Designing a minibinder against a deazaflavin-dependent oxidoreductase

The target, an Actinomycetes deazaflavin-dependent oxidoreductase of the nitroreductase family, or possibly one domain of it: MDERIVRNQAVIEEFRANGGVVGGAYEGRDLLLLHHQGARTGASHISPLCYLPAGEALVVVAANGGRPNHPGWYHNLVARPEVEVEVGADRRSATARIAQGTERDALVQRFHQETPFFTRFADAAGREIPVVVIEPR

The starting binder, 69 residues long: SSPAAERLMEEWYAAFLRAYGLPPDELVRAAFRAYFEEQLALGRVDPTPEGRRRLSEAFLRPQADAIFR

In silico complex, binder last:
């Protein structure tokens, strides 16, 4: 059994049981559950991600744990930008877009300043980290 | 938690920061404490240097694998 799949399932269960709050290693983190579909396969996936709020939008970063390639969920959102997210106890429709220019620069700076470990993973990746804005629909 | 458990948590948090070259951060410390206390309650804290390393890696892994995927 893939340890990552088991950990994600446990996070999803705790998230849903506690109104979007997950303790332990996730203590103090704002988390969402991203529902996305495989770009080629159409298979459904749920990914827990750390986010920062920006008005009514939720901002996530495609750091892929510091790996050099973009994560699969990023590619899925480019192909299928209309998604669903769970935040707190709420499940809502949203549209994903890629932040560019000065908007991207400001948002990535917020992640460097406010989000523990982001700088470490961004530096390790060695690529420009995509910043995705998830807007309510 | 007990005074001895608190001292151990603080020692291990400091070692975690050194091992990963990280500055102190109150959100990280709170998360580390929560994780440490959870593992202690489950009887999963091995007080050896290897146990410390394993706990530090297991604490960091969710950040890489789930939060910053």
């Amino acid at each position: 059994m893939d340890e990552r799949i088991v950990r994600n399932q446990a996070v999803i269960e705790e998230f849903r049981a506690n109104g979007g709050v997950v303790g332990g290693a996730y203590e103090g983190r704002d988390l969402l559950l991203l529902h996305h579909q495989g770009a080629r396969t159409g298979a459904s996936h749920i990914s827990p991600l750390c986010y920062l709020p920006a008005g009514e939008a939720l901002v996530v970063v495609a750091a892929n744990g510091g790996r050099p390639n973009h994560p699969g969920w990023y590619h899925n959102l480019v192909a299928r930008p209309e998604v669903e997210v769970e935040v707190g106890a709420d499940r809502r429709s949203a549209t994903a877009r890629i932040a560019q220019g000065t908007e991207r620069d400001a948002l990535v700076q917020r992640f460097h300043q406010e989000t523990p470990f982001f700088t470490r993973f961004a530096d390790a990746a060695g690529r420009e980290i995509p910043v995705v804005v998830i807007e309510p629909r | 938690s007990s005074p001895a458990a608190e001292r151990l948590m603080e020692e291990w948090y400091a070692a975690f920061l050194r091992a990963y070259g990280l500055p102190p951060d109150e959100l990280v410390r709170a998360a580390f404490r929560a994780y440490f206390e959870e593992q202690l309650a489950l009887g999963r804290v091995d007080p050896t240097p290897e146990g410390r390393r394993r706990l530090s890696e297991a604490f960091l892994r969710p950040q890489a694998d789930a939060i910053f995927r």

The target site is largely made of loops. G24 to R29 offers backbone hydrogen bonds and charged side chains, while N64, G65 and R67 offer more backbone and a positive charge. P116, F117, F118 and F121 supply hydrophobic surface near R120, as do L49, C50 and W73 elsewhere in the site.

All structures and binding outcomes here are computed predictions, with no experiment behind them. Each step edits the parent, meaning the best design so far. The first parent has no reliable pose on the target.

Step 1. A34, in binder helix 2, has no contacts that can be assigned. What is the predicted consequence of A34P for target engagement?

Result: Probably no change, and the parent stays. Proline tends to disrupt helices, but with neither design reliably placed, there is no interface on which to judge its effect.

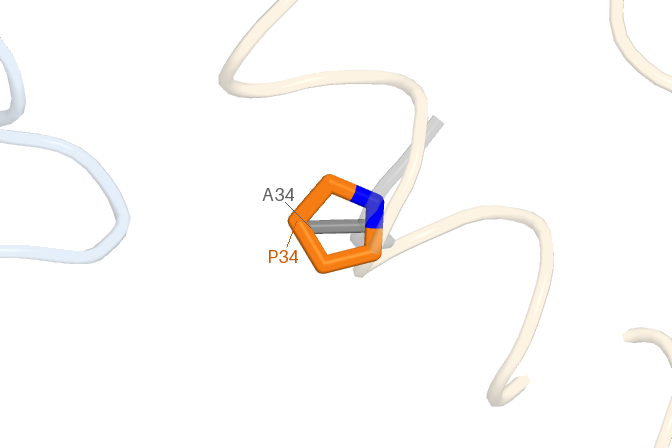
A34P, with the old binder laid onto the new pose, shows the old side chain in gray and the new in orange, with no target residue (blue in close-ups) near enough to draw. Throughout, dashed lines are the polar contacts of just the one model drawn; the text follows the consensus of the predictions, so the two can differ.

Step 2. R69, the binder's terminal loop residue, also lacks defined contacts. Is R69S worth synthesizing if the goal is tighter binding?

Result: Probably not; predicted binding looks unchanged, and the edit is dropped. Removing this long, positive side chain is not enough to settle the pose.

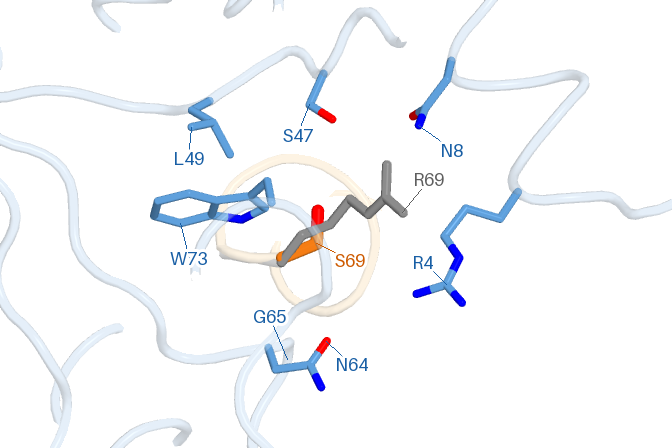
R69S is shown with target residues including L49, N64, G65 and W73.

Step 3. Neither A31 in binder helix 2 nor binder R69 has an established partner. Do A31K and R69P together reduce affinity for the target?

Result: No, predicted affinity increases, and this becomes the parent, now with a defined pose. K31 hydrogen-bonds to the backbone of target A25 and E27 and rests against E27, despite the like charge of target R29 nearby. P69 lies against target L49, and its backbone hydrogen-bonds to target W73. These separate footholds may fix the binder's orientation, though neither edit can be credited alone.

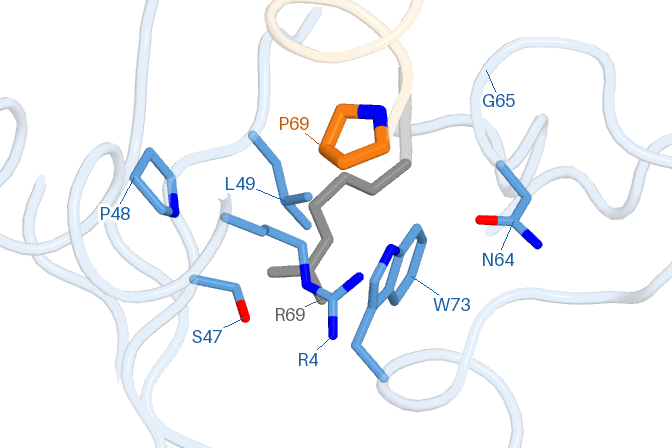
R69P is shown with target residues including P48, L49 and W73.

Step 4. I67 in binder helix 3 touches target R29 and C50, while binder P69 meets target L49 and W73. Does binding get worse or better with I67W and P69M?

Result: Most likely neither, by prediction, so the parent stays. W67 keeps the old contacts, reaches target P116 and F117, and hydrogen-bonds to the target's A25 backbone. M69 keeps the W73 bond and trades L49 for a backbone bond with target N64. The added contacts bring no evident benefit, perhaps because losing proline's rigidity offsets them.

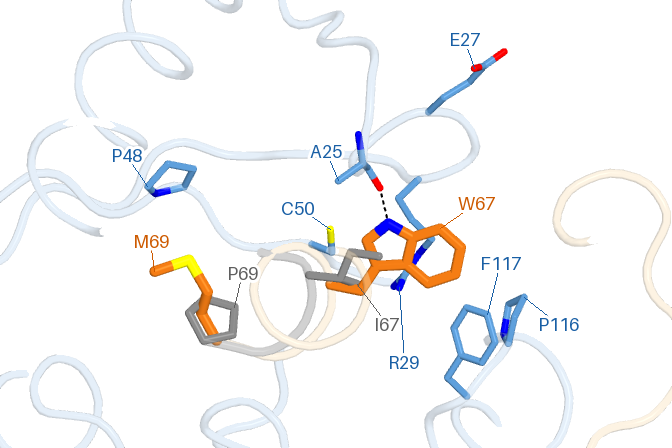
I67W and P69M are shown with target residues including A25, R29, C50, P116 and F117.

Step 5. Binder K31 bonds to the backbone of target A25 and E27, and D65 in binder helix 3 forms a salt bridge with target R67. Can a variant with K31V and D65L out-bind the parent?

Result: No, it is predicted to fall short and is set aside. The pose becomes uncertain. Neither hydrophobic side chain can make the polar bonds of the one it replaces, and either loss could be responsible.

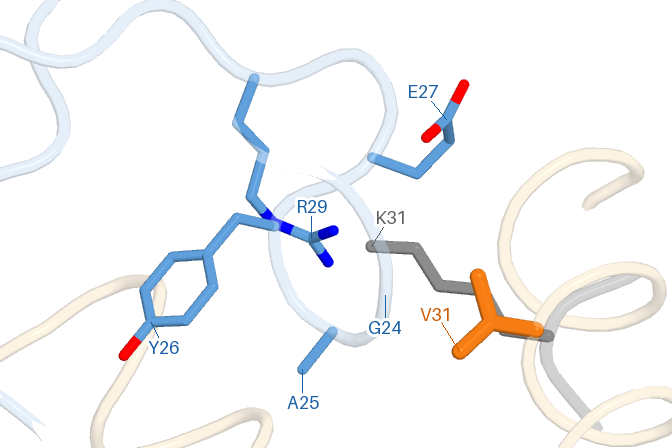
K31V is shown with target G24, A25, Y26, E27 and R29.

Step 6. Binder loop residue L22 touches target F117. In binder helix 3, F59 grazes that ring and L60 contacts both it and target F121. For binding, is the combination of L22Y, F59I and L60K an upgrade or a downgrade?

Result: A predicted downgrade, with no dependable pose, so the parent stays. Putting lysine's charge against aromatic surface is a plausible cause, although the other edits may contribute.

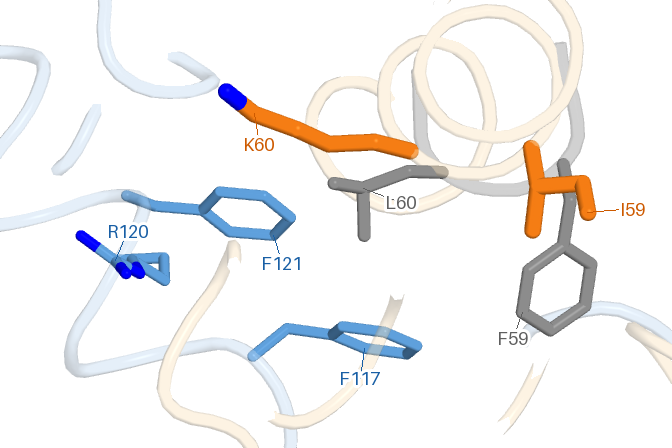
L60K and F59I are shown with target F117, R120 and F121.

Step 7. Binder I67 still sits against target R29 and C50. What does I67Q do to target engagement?

Result: Engagement is predicted to strengthen, and the edit is kept. Q67 preserves both contacts and adds hydrogen bonds to target R29 and the A25 backbone. Binder K31 loses its own A25 bond but also its unfavorable closeness to R29. Since W67 also reached A25 without a gain, glutamine's advantage may be a slim, polar shape suited to this loop.

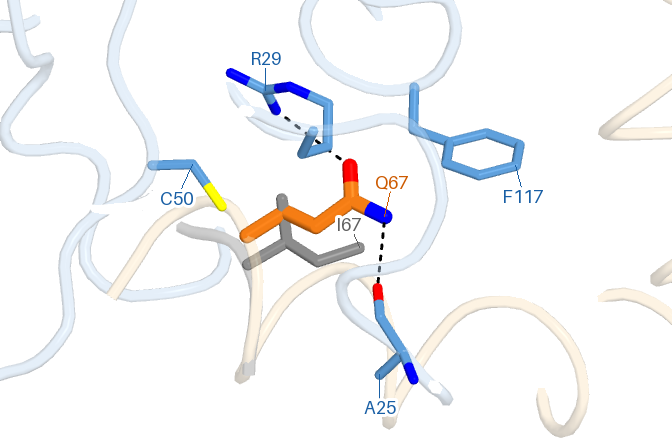
I67Q is shown with target A25, R29, C50 and F117.

Step 8. L27 in binder helix 2 touches target E27. In binder helix 3, E57 has no lasting contact and A66 nestles against target A25 and Y26. Is a variant with L27M, E57Y and A66L worth making for tighter binding?

Result: No, it is predicted to bind far worse and is discarded. No clear pose remains. Leucine may be too large for the space alanine fills at 66, but the combined edits leave that unproven.

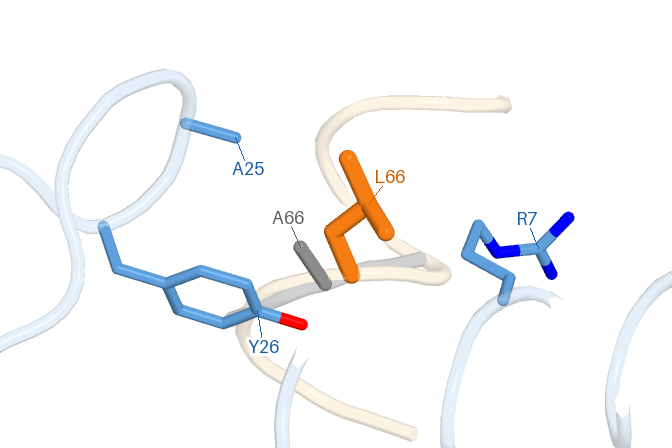
A66L is shown with target R7, A25 and Y26.

Step 9. Binder K31 touches target E27 and bonds to its backbone, while A64 in binder helix 3 meets target G65 and F121. Do K31F and A64I reduce affinity?

Result: Yes, computed affinity decreases, and the parent stays. F31 only brushes target G24, I64 finds no new partners, and binder V28 loses contact with target F117. The missing lysine hydrogen bond may matter, or the added bulk at either position may shift the binder.

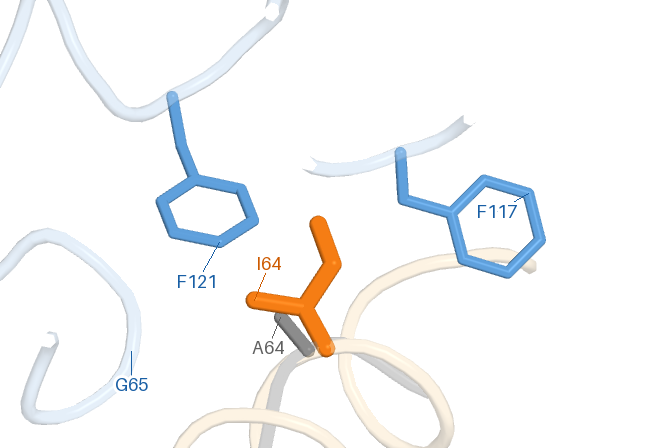
A64I is shown with target G65, F117 and F121.

Step 10. Y20 in binder helix 1 leans on target R120, and Y35 in binder helix 2 makes no consistent target contact. Does binding get worse or better with Y20E and Y35F?

Result: Better, the prediction says, and both edits carry forward. E20 keeps the R120 contact and adds a salt bridge, while F35 still has no steady partner. Binder L60 also reaches R120, and binder Q67 loses its hydrogen bond to target R29. Charge pairing is the likeliest explanation, though an indirect effect of Y35F is possible.

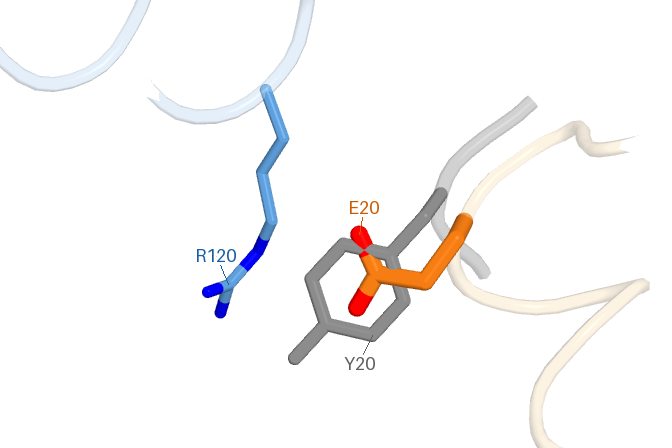
Y20E is shown with target R120.

Step 11. Binder L22 contacts target F117 from the loop after helix 1. Can the L22M variant out-bind the parent?

Result: Yes, it is predicted to, and it becomes the parent. M22 touches both F117 and R120 of the target. Binder D25 gains target P116, and binder K31 gains F117 and recovers its bond to target A25. Binder L27 and L60 lose target E27 and R120, respectively. Methionine's longer, flexible chain probably spans this surface more easily than branched leucine.

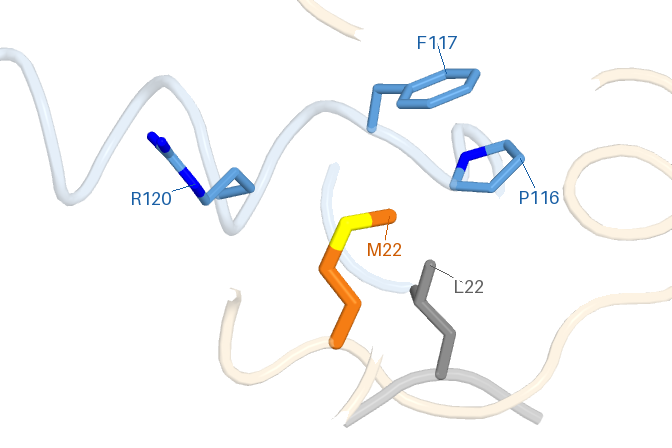
L22M is shown with target P116, F117 and R120.

Step 12. In binder helix 3, Q63 touches target F117, and Q67 bonds to the target's A25 backbone while lying against R29 and C50. The backbone of binder P69 bonds to target W73. Are Q63Y, Q67I and P69Q together an upgrade or a downgrade?

Result: A large predicted downgrade, so none is kept. Y63 touches target A25 and F117. I67 contacts target A25, Y26, R29 and C50 but makes no hydrogen bond, and Q69 adds bonds to target N8 and the P48 backbone. Binder K31 loses its A25 bond, and binder M22 and D25 lose target R120 and P116. These losses may outweigh the gains, and undoing the favorable edit of step 7 probably contributes.

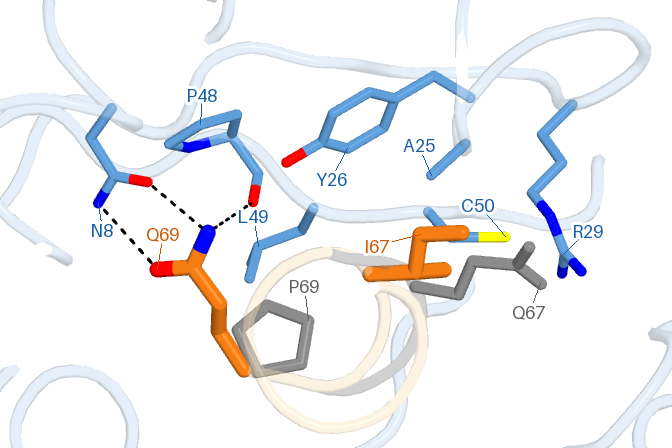
P69Q and Q67I are shown with target residues including N8, A25, R29, P48 and C50.

Step 13. Binder E20 pairs with target R120, and binder P69 holds target W73 through its backbone. What consequence do E20Y and P69Q have for engagement?

Result: Much weaker predicted engagement, and the parent stays. Y20 touches R120 without a salt bridge. Q69 adds hydrogen bonds to target N8, Y26 and the P48 backbone, and binder Q67 regains its bond to target R29. Yet binder M22, D25 and K31 lose the same contacts as in step 12. The shared P69Q edit may therefore pull the binder out of position, with the lost salt bridge a likely further cost.

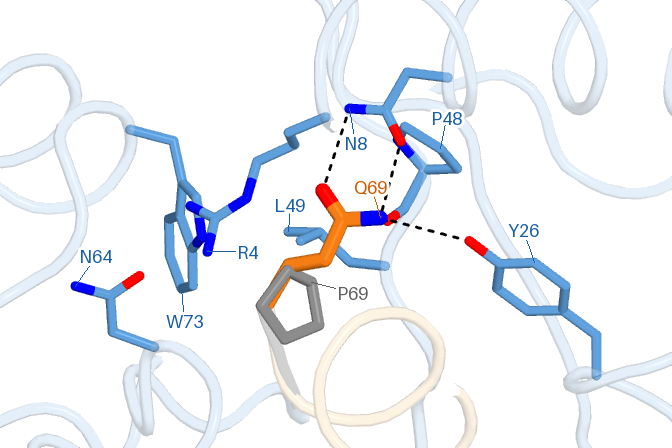
P69Q is shown with target residues including N8, Y26, P48 and W73.

Step 14. Binder K31 bonds to the backbone of target A25 and E27 and, like binder Q63, touches target F117. Is a variant with K31D and Q63N worth synthesizing for tighter binding?

Result: No, it is expected to bind far worse and is dropped. The binder can no longer be placed reliably. Aspartate cannot donate lysine's hydrogen bonds and may repel target E27, while the shorter asparagine may not reach F117.

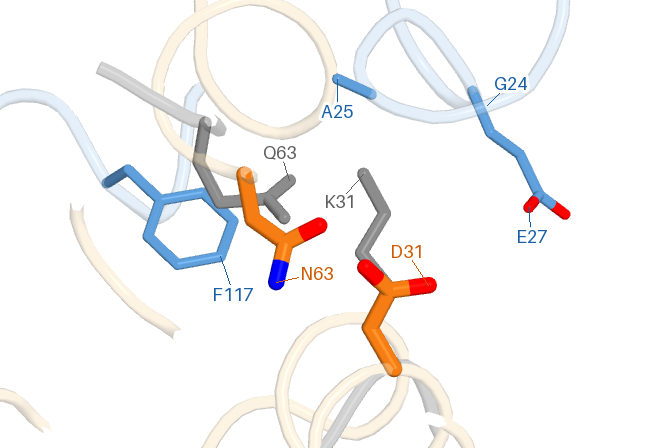
K31D and Q63N, laid onto the parent's pose, are shown with target G24, A25, E27 and F117.

Step 15. F68, in the binder's tail, sits among target V61, T115, F117 and F118 and pairs its backbone with that of target N64 and G65. Binder K31 and Q63 have the contacts just described. Do K31R, Q63R and F68W reduce affinity?

Result: Yes, predicted affinity falls sharply, and the parent stays. The variant has no trustworthy pose. Tryptophan may overfill the space around F68, although either arginine could also be disruptive.

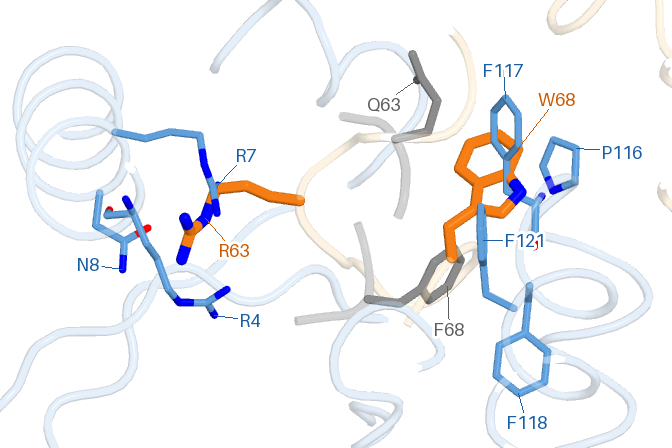
F68W and Q63R, laid onto the parent's pose, are shown with target residues including P116, F117, F118 and F121.

Step 16. V28 in binder helix 2 touches target P116 and F117. In binder helix 3, P62 skims target A25, and A64 meets target G65 and F121. Does binding get worse or better with V28L, P62Q and A64G?

Result: Better, as modelled, and all three are kept. L28 touches only F117, Q62 rests more fully on A25, and G64 makes just faint contact with G65 and F121. Binder F16, L27 and L60 gain target F117, E27 and R120, respectively, while binder M22, D25 and K31 lose target R120, P116 and F117. This exchange does not clearly explain the gain. Removing a proline from helix 3 may help it settle.

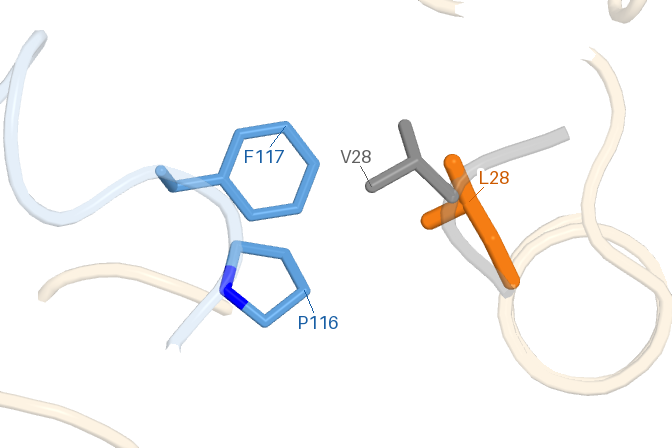
V28L is shown with target P116 and F117.

Step 17. Binder K31 bonds to the backbone of target A25 and E27. In binder helix 3, R61 bonds to the target's G65 backbone near the like-charged R67, and Q63 touches target F117. Can a variant with K31I, R61E and Q63L out-bind the parent?

Result: No, the prediction is a tie, and the parent stays. I31 touches target A25, E61 forms a salt bridge with R67, and L63 contacts target F117 and F121. Nearby packing also shifts, with binder L27 gaining F117 as binder F16 and L60 lose it. Better charge pairing and new hydrophobic contact may balance the lost hydrogen bonds.

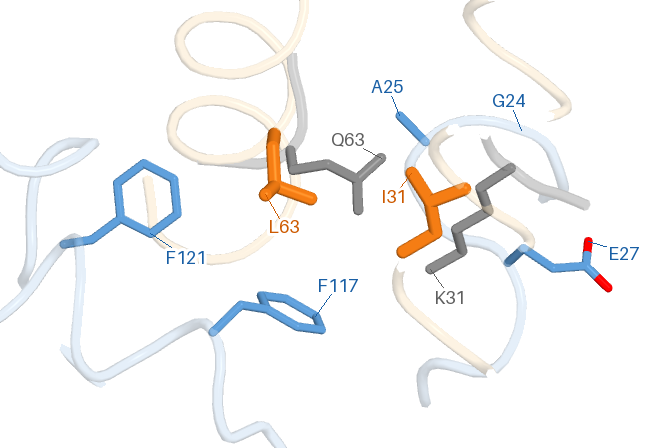
K31I and Q63L are shown with target G24, A25, E27, F117 and F121.

The best design overall comes from step 16 and carries Y20E, L22M, V28L, A31K, Y35F, P62Q, A64G, I67Q and R69P. Its interface is confidently modelled, and it is predicted to bind far better than the starting design.

Its sequence: SSPAAERLMEEWYAAFLRAEGMPPDELLRAKFRAFFEEQLALGRVDPTPEGRRRLSEAFLRQQGDAQFP

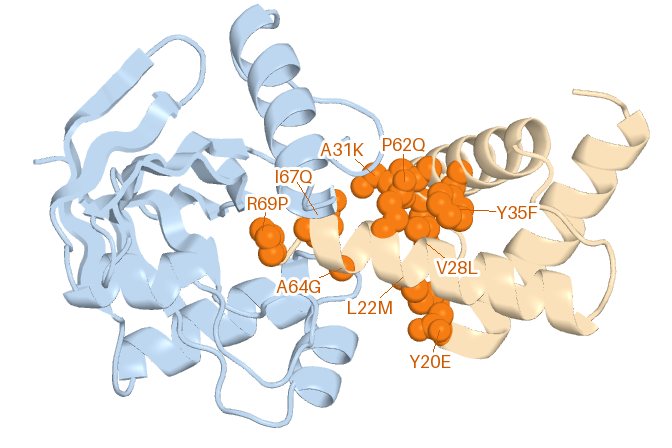
The whole final complex is shown with the target in pale blue, the binder in pale orange and the side chains that differ from the start as orange spheres.

The predictions favor a binder that surrounds target F117 with mostly hydrophobic side chains, here F16, M22, L28, L60 and F68, joined by Q63. Around that patch they favor polar partners: acids at binder 20 and 65 for target R120 and R67, and hydrogen-bond donors at binder 31 and 67 for the target loop from A25 to R29. Methionine at 22 and glutamine at 67 have the clearest support, since each helps as a single edit. Lysine suits position 31, though isoleucine ties when accompanied by other edits. In the binder's tail, F68 and P69 supply packing and backbone bonds to target N64, G65 and W73.

The predictions disfavor designs with bulkier residues at binder 64, 66 or 68, lysine at 60, aspartate at 31 or glutamine at 69, though each warning rests on combined edits. They also suggest that extra contacts are worth little when they cost the binder its hold elsewhere on the site.